The target is a DUF2501 domain-containing protein from Lysobacter.

Target sequence: MKVHLPGLLALAVLAGSGCASSVPAAALVLPVLDSSVAGNIAGTLEYCVKNNYLSADAVSGVKDRLLEKVPGQGGFDKGEGGLLTGSDGKTFDLKGATSDVRRKACQQVLGAAGSLI

Starting binder: DFRARLRRAVDRARSEGASESTVRAMEGAVEFLEHPGSVDKEEIRRNALTIALEFAEYFARELSEEEAIQNARNLQFYMMVLLN

Predicted structure:
């Protein structure tokens, strides 16, 4: 491989051969959020409330139900610090984003969380 | 600062003789993050993976391999959030 790291990683980093097709590639870059990371999702929602991207009313019931599901694999603390973790272990740092990206990401995480409860 | 890292990567690509189309695509991603309405979303969607890979190559000039991959993953995630 001429470009050792980036060229090889494009296909591997997206966690699947599906990234070879334009539509599956777009789907594969989003974190996969399921019940295995419910604690991290709950922490991420708390991050979103503390930083005023979501209202506490919108989040409170969903967050409490998520915390009932997961004792702990999921780093509530990491989510609270803005580090969203997918079920495959890949992390996505909200703190490095612009405000608009954080707001939209928070809304998308809330939607995913609602689907899990 | 992540944005400063993006700009350094673009500057490095330009100075190292990357093709005009490569530099333009990288600049388009930076503009998309700053002003999403000023850039063709379909162009970003089609090229998001390629753009992230190009940035990863230049990130690796100043970061470890693992850090370069992580920064590229974050960039791709930010673009995909805006595309939704």
């Amino acid at each position: 491989m001429k470009v050792h790291l980036p060229g090889l990683l494009a296909l591997a980093v997206l966690a699947g051969s599906g990234c070879a097709s334009s539509v599956p590639a777009a789907a594969l870059v989003l974190p996969v959020l399921d019940s295995s990371v419910a604690g991290n999702i709950a922490g991420t929602l708390e991050y979103c409330v503390k930083n005023n991207y979501l209202s506490a009313d919108a989040v409170s019931g969903v967050k409490d139900r998520l915390l009932e599901k997961v004792p702990g694999q999921g780093g509530f603390d990491k989510g609270e610090g803005g580090l969203l973790t997918g079920s495959d272990g890949k992390t996505f740092d909200l703190k490095g984003a612009t405000s608009d990206v954080r707001r939209k990401a928070c809304q998308q995480v809330l939607g995913a969380a609602g689907s899990l409860i | 600062d992540f944005r400063a890292r993006l700009r350094r990567a673009v500057d490095r690509a330009r100075s190292e003789g990357a093709s005009e189309s490569t530099v333009r695509a990288m600049e388009g991603a930076v503009e998309f993050l700053e002003h999403p309405g000023s850039v063709d979303k379909e162009e970003i969607r089609r090229n998001a993976l390629t753009i992230a890979l190009e940035f990863a190559e230049y990130f690796a000039r100043e970061l470890s391999e693992e850090e370069a991959i992580q920064n590229a993953r974050n960039l791709q995630f930010y673009m995909m959030v805006l595309l939704n």

All structures and binding outcomes here are predictions from modeled target–binder complexes, not measurements.

Trial 1 is L53Y/N74K. Predicted binding is badly impaired relative to the starting design, the current parent. Binder Leu53, in helix 3, only grazes target Leu9, while Asn74, in helix 4, hydrogen-bonds to the backbone of target Asp93. The variant has no reliable docking. Lysine may be too long to reproduce that bond, though the edits cannot be separated.

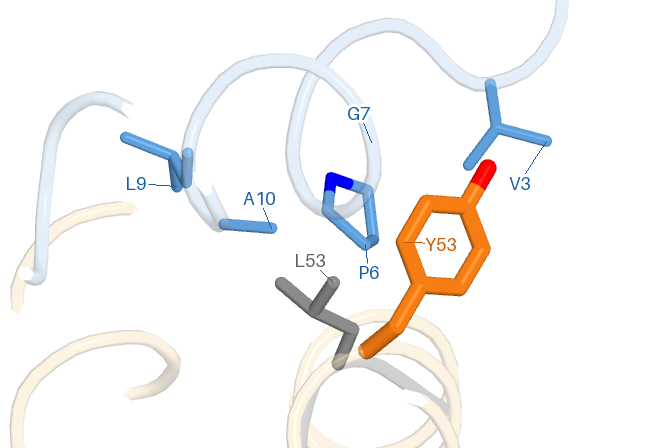
L53Y overlaid on the parent's pose near target Pro6, Leu9 and Ala10, with the old side chain gray, the new one orange and target residues blue. Throughout, dashed lines are the polar contacts of just the one model drawn; the discussion ignores those that don't recur across predictions.

Trial 2 is Q76N/F77R. In short, the prediction is much worse, with no convincing complex. Binder Gln76 has no lasting contact, but its helix 4 neighbor Phe77 sits against target Pro31, Leu84, Phe92 and Leu94. Placing a charge in that hydrophobic patch is the likelier problem.

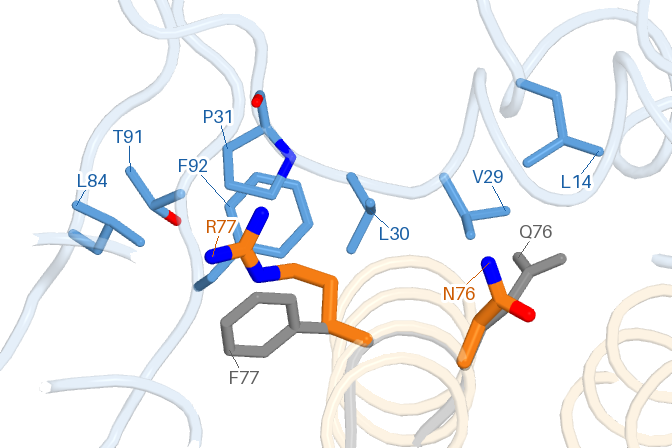
Q76N/F77R overlaid on the parent's pose near target Pro31, Leu84 and Phe92.

Trial 3 is A56G/A60V. The computed verdict is strongly detrimental. Neither helix 3 alanine holds a contact with the target, so contacts do not explain why the placement becomes uncertain. Glycine and valine both favor helices less than alanine does, which may unsettle the binder itself.

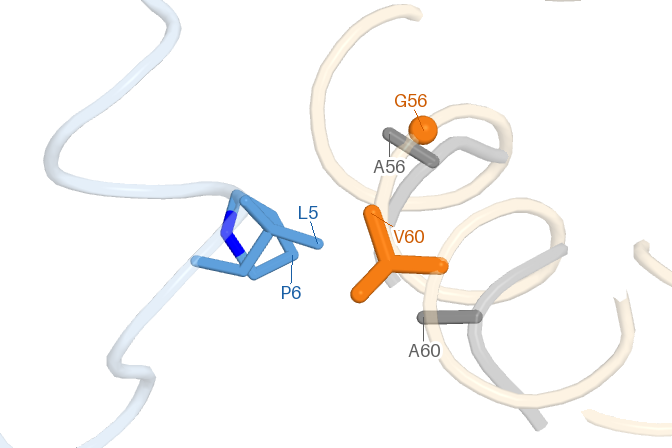
A56G/A60V overlaid on the parent's pose near target Leu5 and Pro6.

Trial 4 is L53F/R73V. Binding-wise, the variant is predicted to be severely impaired. Binder Arg73, in helix 4, lies against target Lys90 and Phe92, despite sharing the lysine's charge. Valine removes that repulsion but probably lacks the reach to cover these residues. Position 53 also gains bulk, and no dependable pose shows which edit matters.

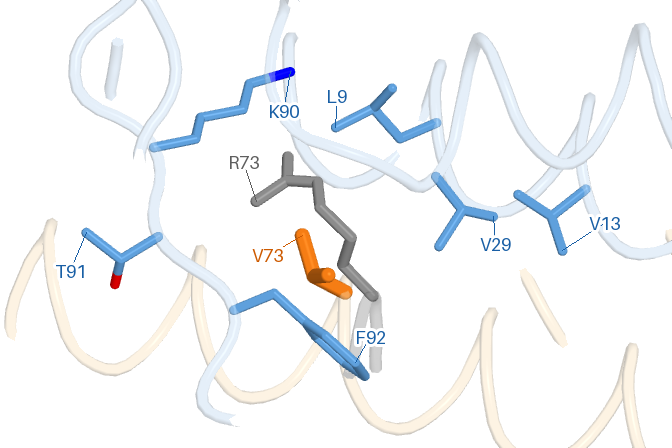
R73V with target Lys90, Thr91 and Phe92.

Trial 5 is E65R/I69S. The prediction comes out far worse, and the binding mode is unresolved. Neither helix 4 residue touches the target consistently in this parent, so there is no lost contact to blame.

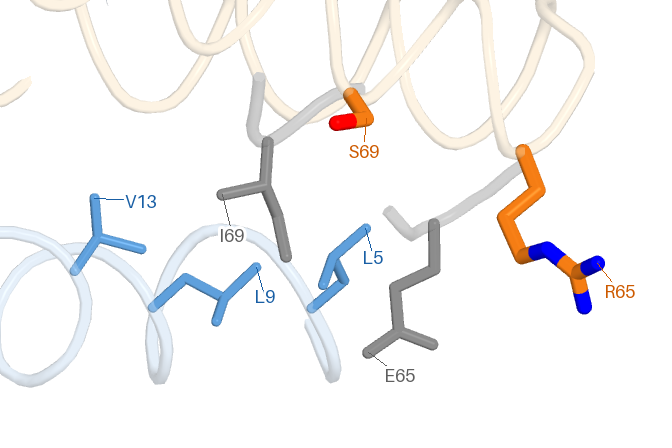
E65R/I69S overlaid on the parent's pose near target Leu5, Leu9 and Val13.

Trial 6 is S19P/Q76Y. The modeled verdict is beneficial, and this variant becomes the parent. Binder position 19, in a loop, stays out of contact. Where Gln76 had no steady partner, Tyr76 rests on target Leu28 and Leu30. The pose shifts: binder Leu49 now meets target Leu28, and binder Leu53 meets target Val23 and Leu28, while binder Gln70 loses its hydrogen bond to the target Thr91 side chain. An aromatic ring covering the two leucines plausibly drives the gain, although the proline may contribute.

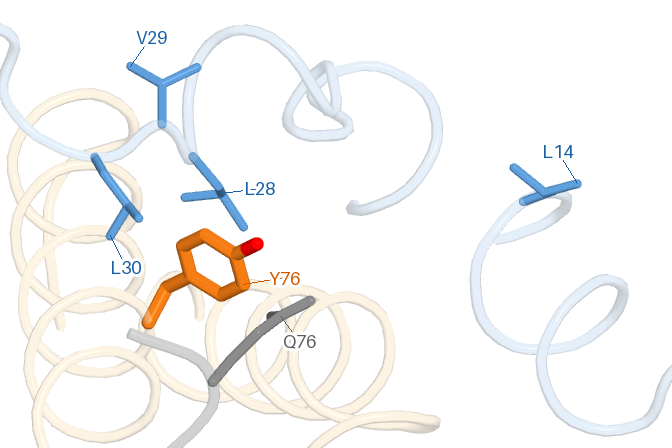
Q76Y with target Leu28, Val29 and Leu30.

Trial 7 is L49A/A72N. Expected binding is heavily impaired against the new parent, with no trustworthy docking. Binder Leu49, in helix 3, leans on target Leu28, which binder Ala72 just brushes from helix 4. Shortening one side chain and making the other polar probably leaves that leucine poorly covered.

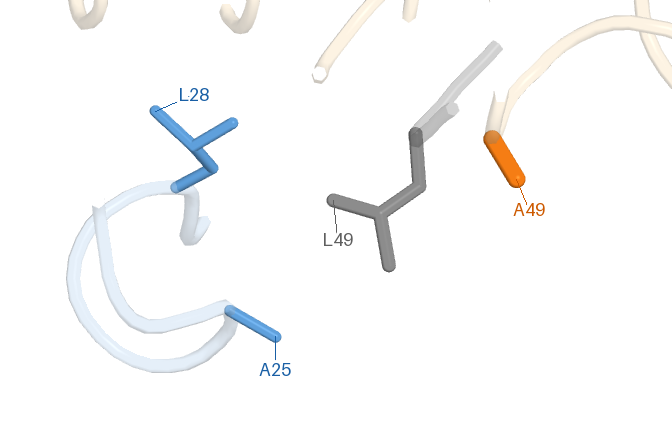
L49A overlaid on the parent's pose near target Ala25 and Leu28.

Trial 8 is E54Q/N74F. Summed up, the prediction is much worse, and the model cannot settle on a pose. Binder Glu54, in helix 3, has no regular partner. The Asn74 amide bonds to the target Asp93 backbone, which a phenyl ring cannot do. Together with trial 1, this suggests that position 74 needs a compact polar group.

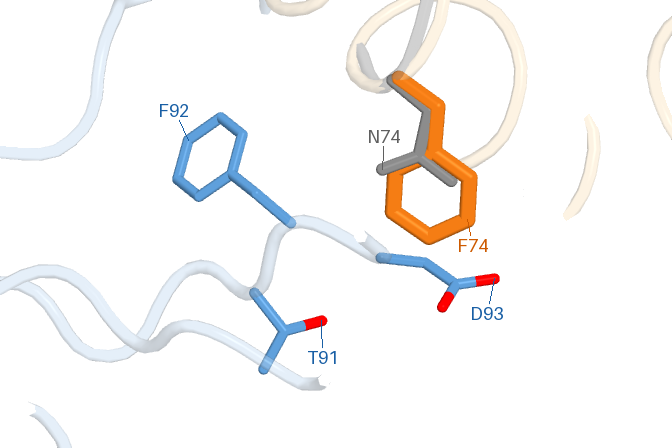
N74F overlaid on the parent's pose near target Thr91, Phe92 and Asp93.

Trial 9 is R73L/Y76I. The computed verdict is highly detrimental. In this parent, binder Arg73 hydrogen-bonds to the target Ala27 backbone as well as lying on target Lys90 and Phe92, and binder Tyr76 covers target Leu28 and Leu30. Leucine cannot make the bond, and isoleucine lacks the ring's broad face. Either could explain the absence of a clear pose.

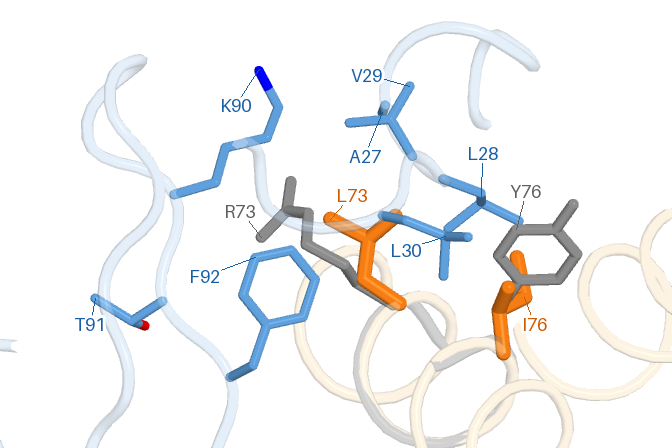
R73L/Y76I overlaid on the parent's pose near target Ala27, Leu28, Leu30, Lys90 and Phe92.

Trial 10 is R3H/P36Y. Predicted binding is greatly impaired, with no credible placement. Binder Arg3, in helix 1, skims target Thr98, and the binder's loop residue Pro36 skims target Asp100. Such light contacts explain little, though losing proline could loosen the loop.

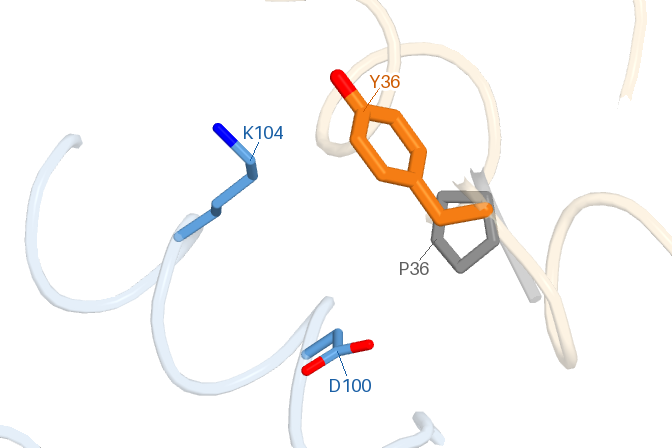
P36Y overlaid on the parent's pose near target Asp100 and Lys104.

Trial 11 is L33N/Y78K. The prediction is, briefly, far worse. Binder Leu33, in helix 2, makes a backbone hydrogen bond to target Thr98. Binder Tyr78, in helix 4, bonds to the target Asp93 backbone and lies across target Asp93, Gly96, Ala97 and Val101. The variant docks unreliably, perhaps because a flexible, charged lysine cannot replace a flat ring over these small residues.

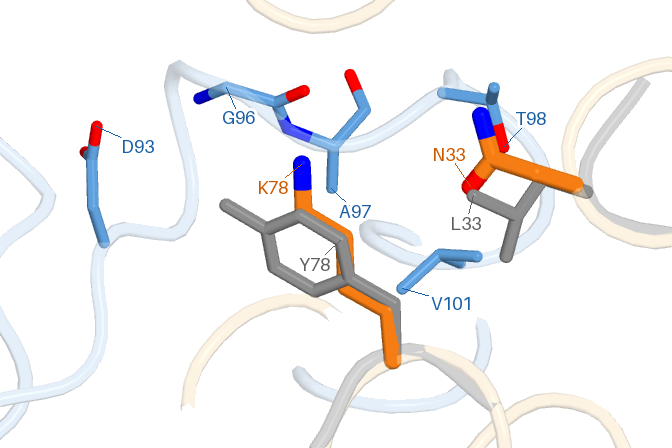
L33N/Y78K overlaid on the parent's pose near target Asp93, Gly96, Ala97, Thr98 and Val101.

Trial 12 is L49F/E57I. The modeled verdict is strongly detrimental. Binder Phe49 keeps the leucine's contact with target Leu28 and adds target Ala25, while Ile57, in helix 3, gives up the glutamate's faint contact with target Cys19 and Ser22. The pose shifts, and binder Val81 loses its backbone hydrogen bond to target Gln108. The larger ring may gain local contact at the cost of displacing the binder.

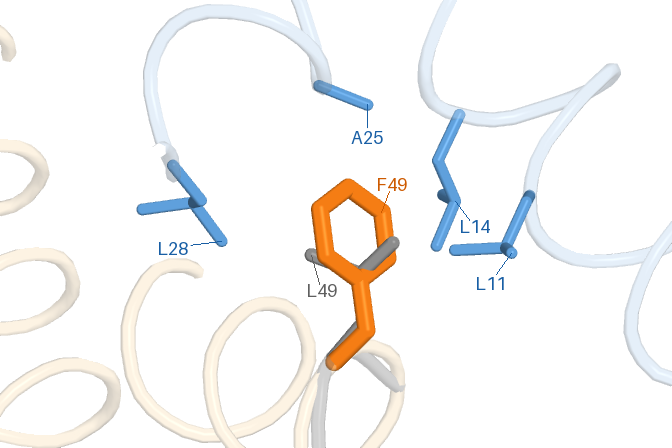
L49F near target Ala25 and Leu28, with the parent binder overlaid on the new pose.

Trial 13 is E54F/Y78I. As for binding, the variant is predicted to be badly impaired, with no well-defined complex. Binder Glu54 has no target contact to lose. Isoleucine at 78 is hydrophobic but, like the lysine before it, lacks both the ring and the hydroxyl. Tyrosine's fit around target Asp93 and Val101 may therefore depend on shape and hydrogen bonding together.

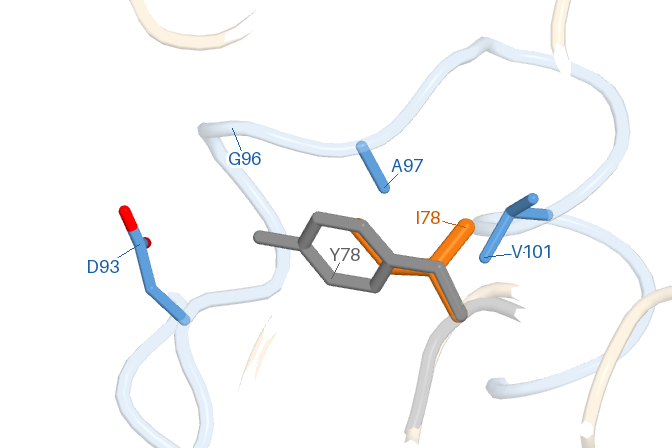
Y78I overlaid on the parent's pose near target Asp93, Gly96, Ala97 and Val101.

Trial 14 is L33I/Q70N. Put simply, the prediction is much worse. Binder Gln70, in helix 4, hydrogen-bonds to the backbone of target Thr91, on a strand, and the shorter asparagine may not reach. Isoleucine could in principle keep binder Leu33's backbone bond to target Thr98, but the docking is too uncertain to tell.

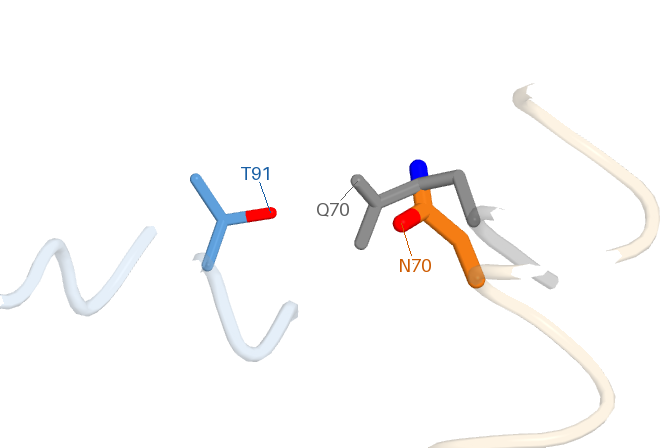
Q70N with target Thr91.

Trial 15 is F2W/R73S. The computed verdict is severely detrimental, and no firm pose emerges. Binder Phe2, in helix 1, only just reaches target Gly96, and tryptophan adds bulk there. Serine is probably too short to replace binder Arg73 against target Ala27, Lys90 and Phe92.

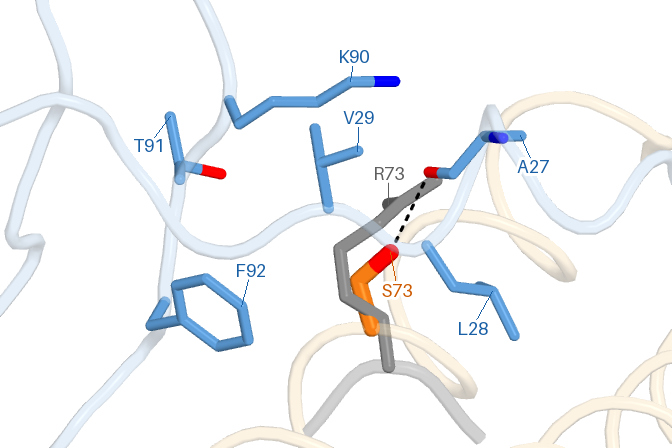
R73S with target Ala27, Lys90 and Phe92.

Trial 16 is L49S/R73M. Modeled binding is again heavily impaired, with the placement unresolved. Serine removes binder Leu49's hydrophobic cover for target Leu28. Methionine keeps much of binder Arg73's length but not its polar tip. Every replacement of Arg73 has fared poorly, though always alongside another edit, so its importance remains an inference.

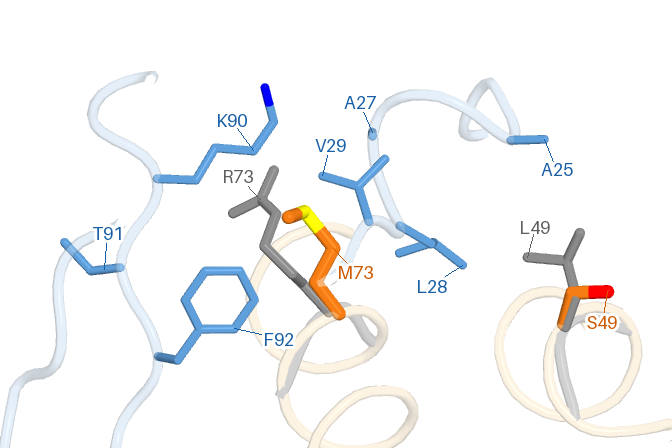
L49S/R73M overlaid on the parent's pose near target Ala27, Leu28, Lys90 and Phe92.

Trial 17 is F77R/M80Q. In sum, the prediction is far worse, without a dependable complex. Binder Phe77 contacts target Pro31, Phe92 and Leu94, and binder Met80, a helical turn along, contacts target Leu30. Both edits put polar groups against nonpolar surface, a likely mismatch that echoes trial 2.

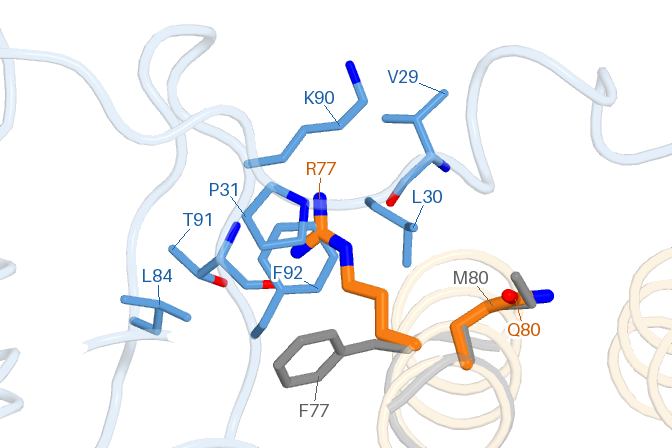
F77R/M80Q overlaid on the parent's pose near target Leu30, Pro31 and Phe92.

Trial 18 is P19D/E54S. The predicted verdict is beneficial, and the variant becomes the parent, with Tyr76 retained. Neither binder position holds a target contact before or after. Elsewhere, binder Gln70 regains its hydrogen bond to the target Thr91 side chain. Any effect is presumably indirect, and the contacts do not show which edit is responsible. Pro19 from trial 6 is evidently dispensable in this combination.

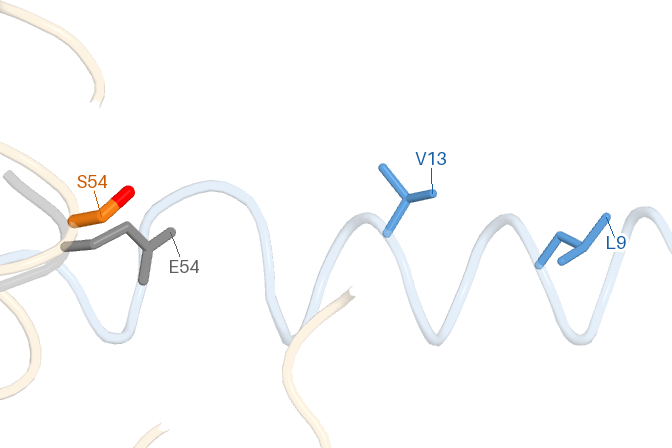
E54S with target Leu9 and Val13.

Trial 19 is R3M/I69E. Binding-wise, the variant is predicted to be improved, and both edits are kept. Binder Met3 rests against target Thr98, which the arginine only skimmed. Binder Glu69 keeps the isoleucine's contact with target Val23, adds target Ala27 and forms a salt bridge with target Lys90. Binder Glu65 also gains a hydrogen bond to target Ser22, while binder Leu53 leaves target Val23 and binder Arg73 loses its bond to target Ala27. The new acid may offset the like-charge pairing of binder Arg73 with target Lys90, but neither edit is tested alone.

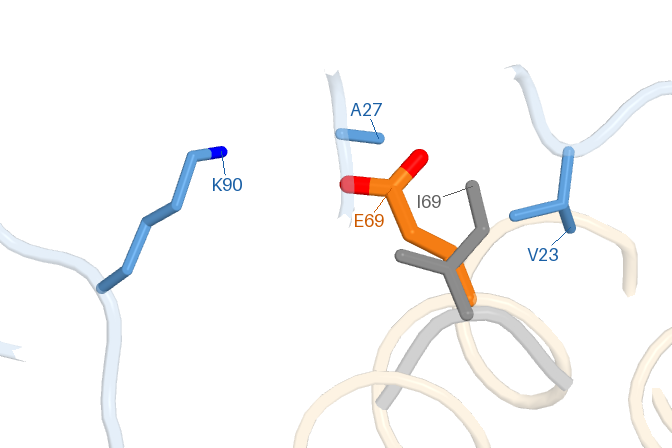
I69E with target Val23, Ala27 and Lys90.

The trial 19 variant is the best design overall. It differs from the start by R3M/S19D/E54S/I69E/Q76Y and is predicted to bind far better, through a confidently modeled interface.

Final binder: DFMARLRRAVDRARSEGADESTVRAMEGAVEFLEHPGSVDKEEIRRNALTIALSFAEYFARELSEEEAEQNARNLYFYMMVLLN

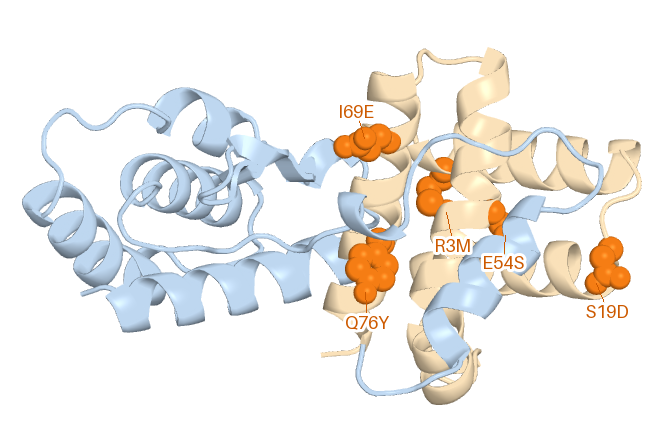
The final complex, with the target pale blue, the binder pale orange and side chains that differ from the start as orange spheres.

For this target, the predictions favor a binder whose helix 4 carries the interface with large nonpolar side chains: Tyr76 on target Leu28 and Leu30, Phe77 among target Leu30, Pro31, Leu84, Phe92 and Leu94, and Tyr78 across target Asp93, Gly96, Ala97 and Val101. Binder Met80 adds cover for target Leu30, and binder Val81 and Leu82, which are never varied, meet the target helix around Val101. From helix 3, leucines at 49 and 53 flank target Leu28, and from helix 1, Met3 meets target Thr98.

Along the target strand from Lys90 to Asp93, the predictions favor polar side chains of the right length: binder Glu69 opposite target Lys90, binder Gln70 and Asn74 bonding to the backbone of target Thr91 and Asp93, and the long binder Arg73 over target Phe92.

They disfavor charged or polar replacements at binder positions 77 and 80, loss of the tyrosines at 76 and 78, smaller or bulkier residues at 49, and changes to Gln70, Arg73 or Asn74. Positions without target contacts also call for care, as the helix 3 alanines show. Because every trial pairs two edits, these preferences for individual residues are inferred rather than isolated.